The target is a bacterial AP2 domain-containing protein: MRFQDLSGKFYGRLTVIKRVENLNNHPAYLCQCECGKQLVVRAQSLTSGNTKSCGCLRKDNHFHIHGGKGTRLYRIWKAMKTRCYNPNFHQYKDWGGRGINVCPEWLNDFQAFYDWGMSHGYQNDLSIDRIDNDKGYSPDNCRWATAKEQAQNRRERVRV

The starting binder is a nanobody, numbered sequentially along its chain: QVQLVESGGGLVQSGDSLRLSCTASGRDFGFLYMGWYRQAPGKRRELVADISEGGSTDYADSVKGRFTISRDNTKDTVYLQMNSLKPEDTAVYYCNAIDLGILIDYWGKGTQVTVSS

Here is the predicted structure of the unmutated complex.
């Protein structure tokens, strides 16, 4: 597998700072967790999603009630709900007006959306994309995609 | 395609006020969910404030009560009024827009704000 520099990327609550000495012959990175701790994580553990925090996320019965307000994920979550539920949005008829919804798990629970996003490959340069354009937003029908992938998946031109 | 141009940055003293502006082009402004981010040297880019297409605002805890985001849809412009500035507010401030039609971000080039003690 081709090595990829992960510096600056996000994985769960972790921000990758820099490559460090290999750990048991595997590429490894120094990471900063949102809780304030630093730790060394193998590249494979980051890219697979097996390591998303210093351990603080796994042990928190409240699952960080929210660290999410004021984050880009919070803005994306609000934007999804605008498309689906605000009839005054210019293109509402292309989403909510044709029955595209946000799943109940996410609709009124930003923490659930946040946890899904961080565990499914969210990066600050990706946006949420529905896999099947005739279905709504849900864990089974969403992915994180680049701007190029979003443009290639559009079926019709959007008039400016 | 969306272009964002920030202005209003500069060097000020602790306690001063500064107003940032960001003018958007290339898209109907009513599709844009606007925001301001900042990044201090060696730190992660953080959201400072945002404002929805309908005018709803949110703020980072560190700036609540001191900063005000607003938008003027007739001028395709978003503003960040920054009062009671502190040295900790020193950063490059970036305008951001999320296009509600495709959920893709656009970024300005940033404007430097420096607050001396």
């Amino acid at each position: 597998m081709r090595f990829q520099d992960l510096s600056g990327k996000f994985y769960g609550r972790l921000t990758v700072i820099k490559r460090v000495e290999n750990l048991n012959n595997h590429p490894a990175y120094l990471c900063q967790c949102e809780c304030g701790k630093q730790l060394v994580v193998r590249a494979q553990s980051l890219t697979s999603g097996n390591t998303k925090s210093c351990g603080c996320l796994r042990k928190d019965n409240h699952f960080h009630i929210h660290g999410g307000k004021g984050t880009r994920l919070y803005r994306i979550w609000k934007a999804m709900k605008t498309r689906c539920y605000n009839p005054n949005f210019h293109q509402y008829k292309d989403w909510g007006g044709r029955g595209i919804n946000v799943c109940p798990e996410w609709l009124n629970d930003f923490q659930a959306f946040y946890d899904w996003g961080m565990s499914h490959g969210y990066q600050n340069d990706l946006s949420i994309d529905r896999i099947d354009n005739d279905k709504g937003y849900s864990p089974d029908n969403c992915r994180w995609a680049t701007a190029k992938e979003q443009a290639q998946n559009r079926r019709e031109r959007v008039r400016v | 395609q969306v272009q964002l141009v920030e202005s209003g940055g500069g060097l000020v003293q602790s306690g001063d006020s500064l107003r940032l502006s960001c003018t958007a082009s290339g898209r109907d402004f009513g599709f844009l969910y606007m925001g301001w981010y900042r990044q201090a040297p060696g730190k992660r880019r953080e959201l400072v404030a945002d404002i929805s297409e309908g005018g709803s605002t949110d703020y980072a805890d560190s700036v609540k009560g001191r900063f005000t985001i607003s938008r003027d849809n007739t001028k395709d412009t978003v503003y960040l009024q920054m009062n009671s500035l502190k040295p900790e507010d020193t950063a490059v401030y970036y305008c951001n827009a999320i296009d509600l039609g495709i959920l893709i971000d656009y970024w300005g080039k940033g404007t430097q704000v420096t607050v001396s003690s």

Every structure and binding outcome here is a computed prediction, and none comes from an assay.

The first candidate carries D50L, in CDR2. Its predicted affinity comes out behind that of the starting design, which stays as the baseline. The binder's D50 lies against the target's R75 and forms salt bridges with both R75 and K78. Leucine has a similar shape but no charge, so it probably leaves that basic pair short of a partner. The variant has no reliable pose in which to check this.

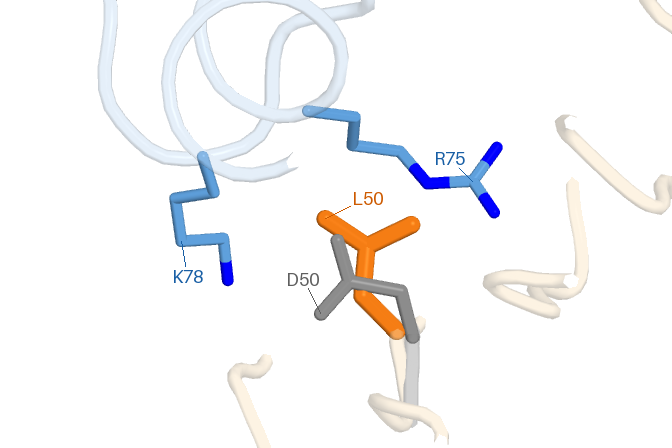
D50L laid onto the earlier design's pose, with the old side chain in gray, the new one in orange and the target's R75 and K78 in blue. Only one of the repeated predictions is pictured each time, with dashes for its possible hydrogen bonds; the description keeps to bonds found in a majority of the models.

With Y33L/L100S/G101F, spanning CDR1 and CDR3, the complex is expected to form less readily. In the baseline, Y33 rests on the target's R75 and K78 and hydrogen bonds to both, L100 covers the target's A79 and F89, and the backbones of L100 and G101 hydrogen bond to the target's R83. The candidate shrinks two contacting side chains and puts a ring where there was none. It cannot be placed with confidence, and no single substitution can take the blame.

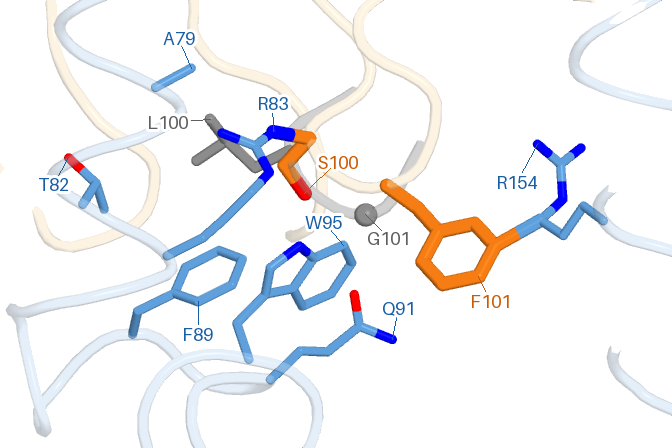
L100S and G101F among the target's A79, T82, R83, F89, Q91, W95 and R154.

For G30R, in CDR1, the computed verdict is improved binding, and this candidate becomes the baseline. Glycine only grazes the target's H90, and arginine does no more, while the binder's neighboring F31 loses its packing against the target's F89. The contacts do not explain the gain.

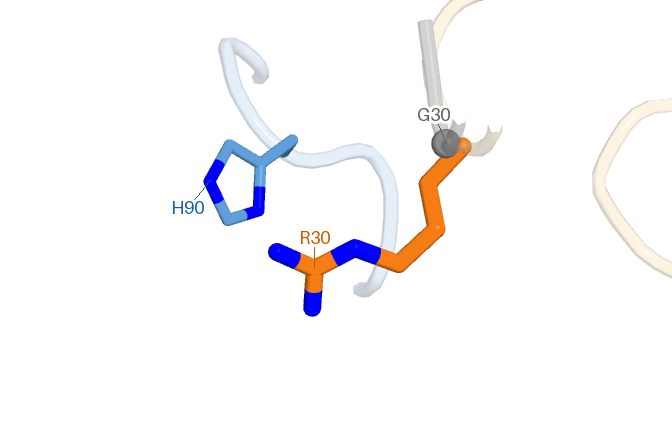
G30R beside the target's H90.

G101F alone, on the G30R baseline, comes out far behind in predicted affinity. The binder's G101 hydrogen bonds through its backbone to the target's R83, and with phenylalanine there the model finds no convincing pose. Glycine allows backbone angles and close approaches that other residues do not, and CDR3 may depend on that freedom here.

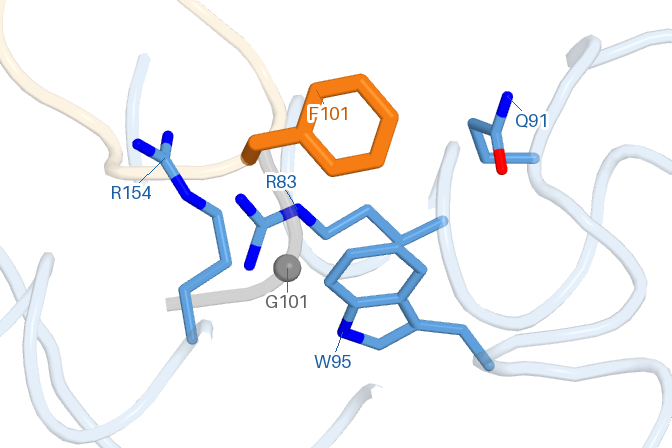
G101F with the target's R83, Q91, W95 and R154.

If the binder takes F31H/E53H/I102Y, one substitution in each CDR, the complex is predicted to form much less readily. In the baseline, F31 leans on the target's H90 and Q91, E53 hydrogen bonds to the target's N86, and I102 skims the target's R83, S127, Q150 and R154. Removing an acid near a basic surface could hurt, as could crowding CDR3 with a ring, but there is no dependable pose and the three effects cannot be separated.

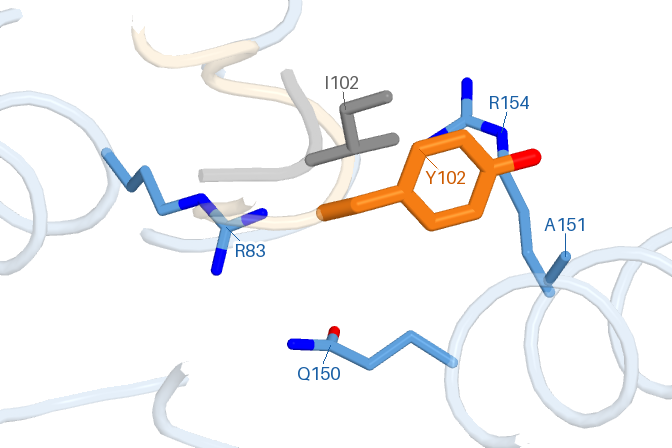
I102Y near the target's R83, Q150, A151 and R154.

The verdict on Y33M, in CDR1, is a large improvement in predicted binding, so it joins G30R in the baseline. Methionine keeps the backbone hydrogen bond and the packing with the target's R75, but lies against A79 of that helix where tyrosine lay against K78. The binder's L100 also gains contact with the target's T82. A flexible, nonpolar side chain may fit this helical face better than a rigid ring, apparently enough to outweigh the loss of the salt bridge between the binder's D50 and the target's R75.

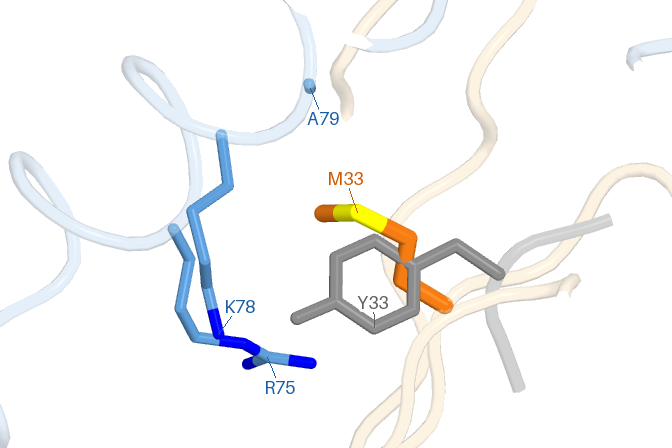
Y33M against the target's R75, K78 and A79.

Set against this new baseline, the modelled affinity of E53L, in CDR2, falls behind. The glutamate is by now only in glancing contact with the target's T82 and N86, whereas leucine packs against the target's F89. Elsewhere, the binder's M33 shifts from the target's A79 to K78, its L103 also leaves A79, and its D50 regains the bridge to R75. The new hydrophobic contact may come at the price of a poorer fit around the target's A79.

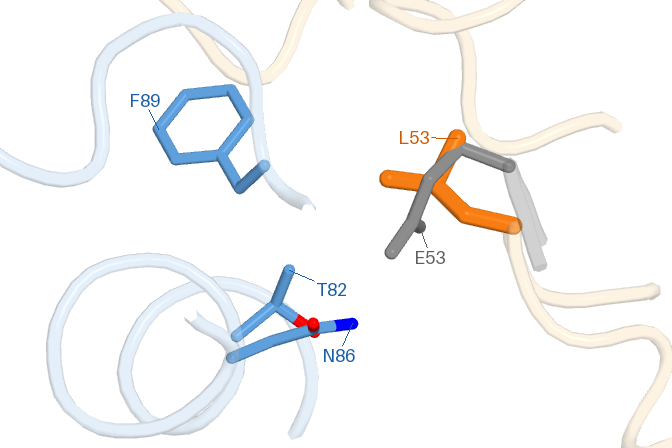
E53L with the target's T82, N86 and F89.

When G101F is made with M33 in place, the complex is expected to form less readily than the baseline's. This time there is a pose to inspect: F101 keeps the backbone hydrogen bond to the target's R83 and adds packing against its Q91, W95 and R154. The extra contacts do not account for a loss, so I suspect a cost they cannot show, such as strain in the loop.

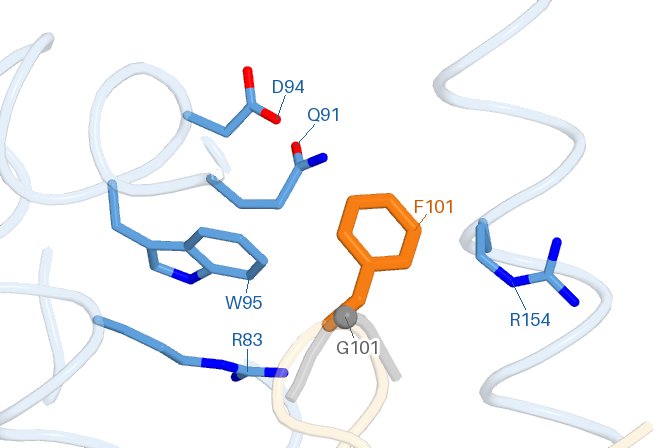
G101F amid the target's R83, Q91, D94, W95 and R154.

For L103E, in CDR3, the computed verdict is much worse binding. Leucine sits against the target's A79 and R83, with a backbone hydrogen bond to its S127. Glutamate instead forms salt bridges with the target's R83 and R130 and hydrogen bonds to its W95, Y137 and Q150. Meanwhile, the binder's Y37 and G101 lose their hydrogen bonds to the target's R75 and R83, respectively. Burying a carboxylate means stripping away its water, and the new partners probably repay neither that nor the disturbance elsewhere.

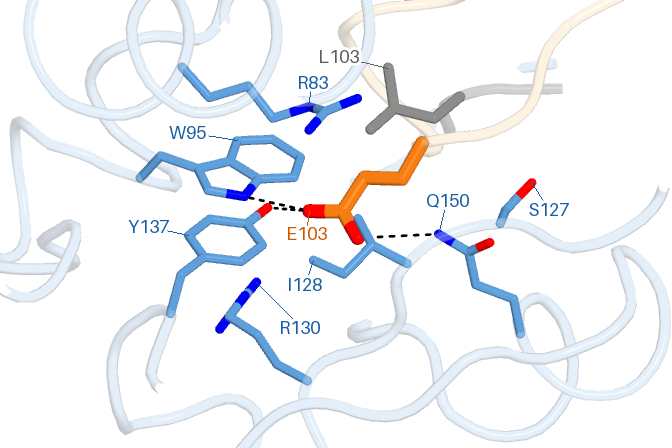
L103E with the target's R83, W95, S127, R130, Y137 and Q150.

The predicted affinity of I102T, also in CDR3, comes out about even, and the baseline stands. Isoleucine contributes a backbone hydrogen bond to the target's Q150, while threonine only brushes the target's R83 and Q150, and the binder's L103 slips off the target's A79. Both side chains are beta-branched, and the larger hydrophobic surface of isoleucine seems to matter little.

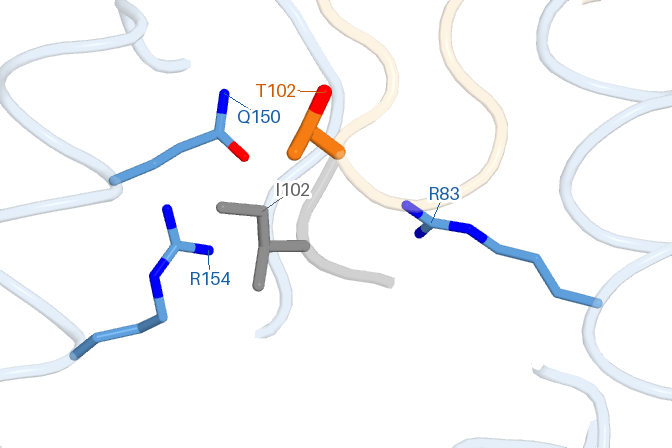
I102T beside the target's R83, Q150 and R154.

With F31D/L100Y/I104R, across CDR1 and CDR3, the complex is predicted to form more readily, and all three substitutions enter the baseline. Where F31 simply packed against the target's loop residues H90 and Q91, D31 hydrogen bonds to both. Y100 keeps leucine's contacts with the target's A79, T82, F89 and R83, and R104 rests on the target's A147 as isoleucine did. The binder's D50 recovers its bridge to the target's R75, though its L103 loses the target's A79. The new hydrogen bonds are an attractive explanation, but no candidate isolates them.

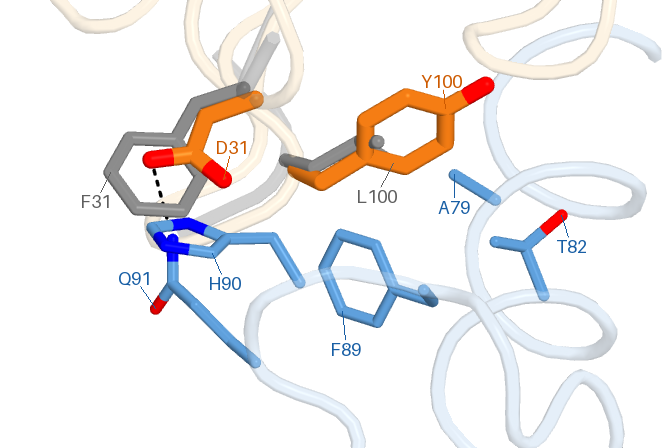
L100Y and F31D with the target's A79, T82, F89, H90 and Q91.

On this baseline, the verdict for G101F is worsened binding in the model. The backbone still holds the target's R83, and the ring reaches its Q91 and W95, but the binder's D31 loses its hydrogen bond to Q91. Gains elsewhere, including contacts from framework R44 to the target's F10 and E34, do not rescue it. Competition for Q91 may contribute, although phenylalanine also did poorly before D31 was present, which points back to a preference for glycine itself.

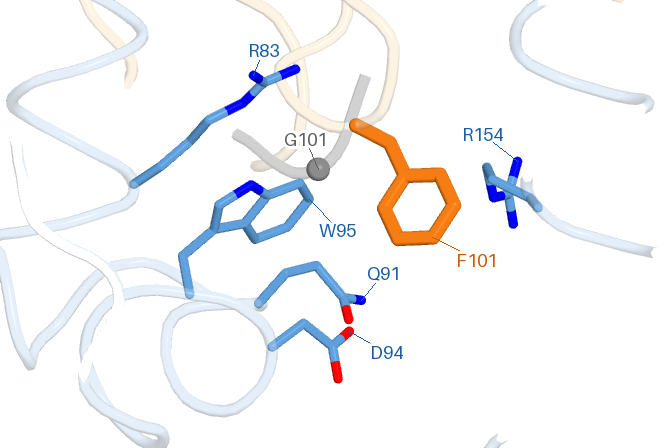
G101F and the surrounding target residues R83, Q91, D94, W95 and R154.

D50K, in CDR2, leaves the predicted affinity far behind the baseline's. Aspartate bridges the target's R75 and K78, and the lysine variant settles into no trustworthy pose. Leucine merely removed the negative charge, while lysine reverses it, presumably adding repulsion to the loss of both salt bridges.

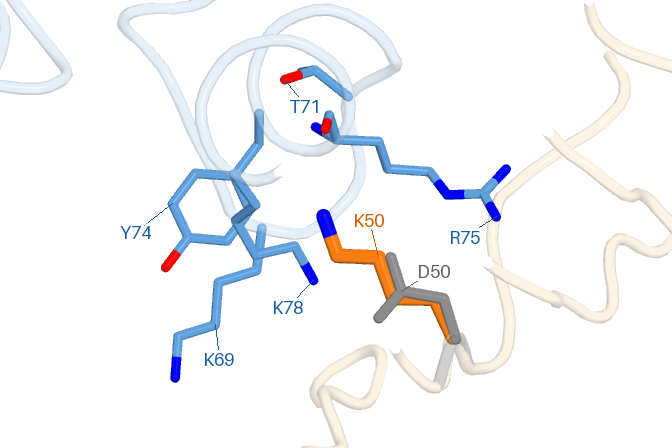
D50K laid onto the earlier design's pose, near the target's K69, T71, Y74, R75 and K78.

If the same position takes D50E, the complex is expected to form less readily. Glutamate retains both salt bridges and the packing on the target's R75. CDR3 adjusts, however: L103 regains the target's A79 but loses a backbone hydrogen bond to its R72, and R104 reaches the backbone of the target's D125. These exchanges give no clear cause. Charge alone seems insufficient, and the extra methylene may seat the binder less well.

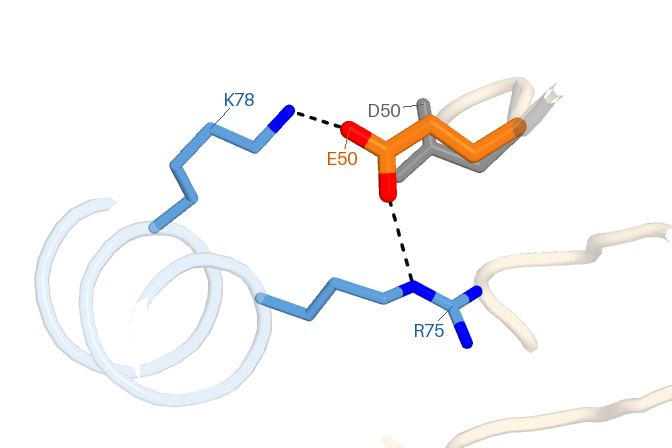
D50E with the target's R75 and K78, the old binder laid onto the new pose.

For M34L, in CDR1, the computed verdict is that binding holds steady, and the baseline keeps methionine. Either residue makes only marginal contact with the target's R75, and no other contact changes. This position usually points into a nanobody's core, where one medium-sized hydrophobic residue can plausibly stand in for another.

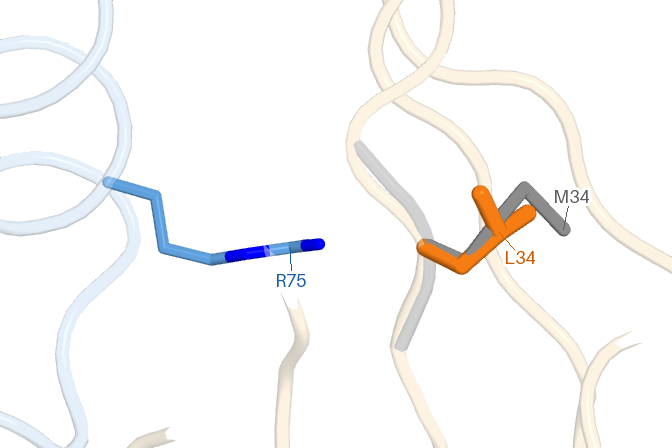
M34L near the target's R75, the old binder laid onto the new pose.

The modelled affinity of L32M/I98L/G101F trails the baseline's. Position 32 in CDR1 has no consistent target contact with either residue, and position 98 in CDR3 lies against the target's R75 before and after. F101 again keeps the backbone bond to the target's R83 and touches its Q91 and W95. Since G101F alone loses on this same baseline, it is the likely cause, and the effects of the other two remain unknown.

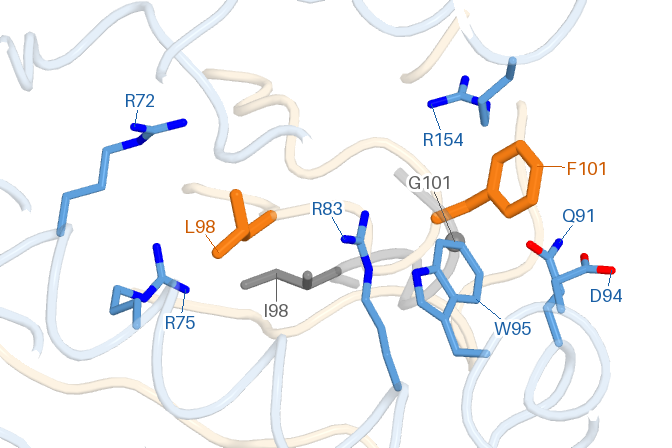
G101F and I98L with the target's R72, R75, R83, Q91, D94, W95 and R154.

The best design overall carries G30R/F31D/Y33M/L100Y/I104R and is predicted to bind far better than the start, with a confidently modelled interface: QVQLVESGGGLVQSGDSLRLSCTASGRDFRDLMMGWYRQAPGKRRELVADISEGGSTDYADSVKGRFTISRDNTKDTVYLQMNSLKPEDTAVYYCNAIDYGILRDYWGKGTQVTVSS

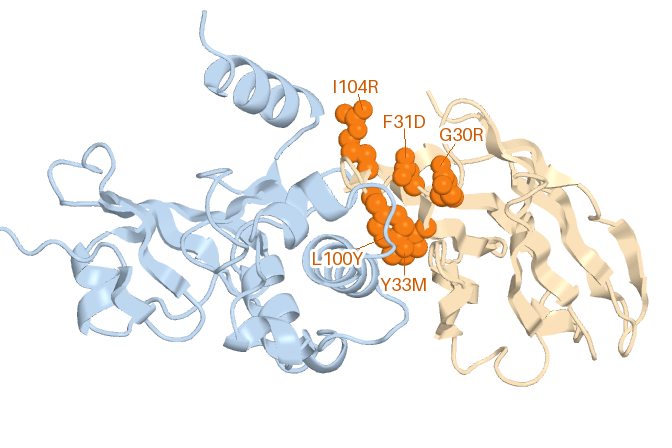
The whole final complex, with the target in pale blue, the binder in pale orange and the side chains that differ from the start as orange spheres.

The predictions favor a binder that surrounds the target's R75 and meets the nearby basic residues with acids. The binder's M33, L47 and I98 pack around R75, while its Y37 and N96 supply hydrogen bonds. Its D50 bridges the target's R75 and K78, its D58 the target's K69 and K78, and its D105 the target's R72. Of these acids only D50 is varied, and aspartate beats a neutral, a basic and a longer acidic replacement. At binder position 33, flexible methionine in place of tyrosine gives the clearest single gain.

Further along, the favored binder lays a large side chain at 100 across the target's A79, T82 and F89. It offers polar partners to the adjoining target loop, with R30 and D31 hydrogen bonding to H90, D31 to Q91 and E53 to N86 in the final model. CDR3 holds the target's R83, S127 and Q150 largely through its backbone, and does best with glycine at 101 and nonpolar leucine at 103, while binder positions 34 and 102 tolerate modest changes. The predictions argue against a ring at 101, an acid at 103 and leucine at 53, even though each can make new contacts with the target.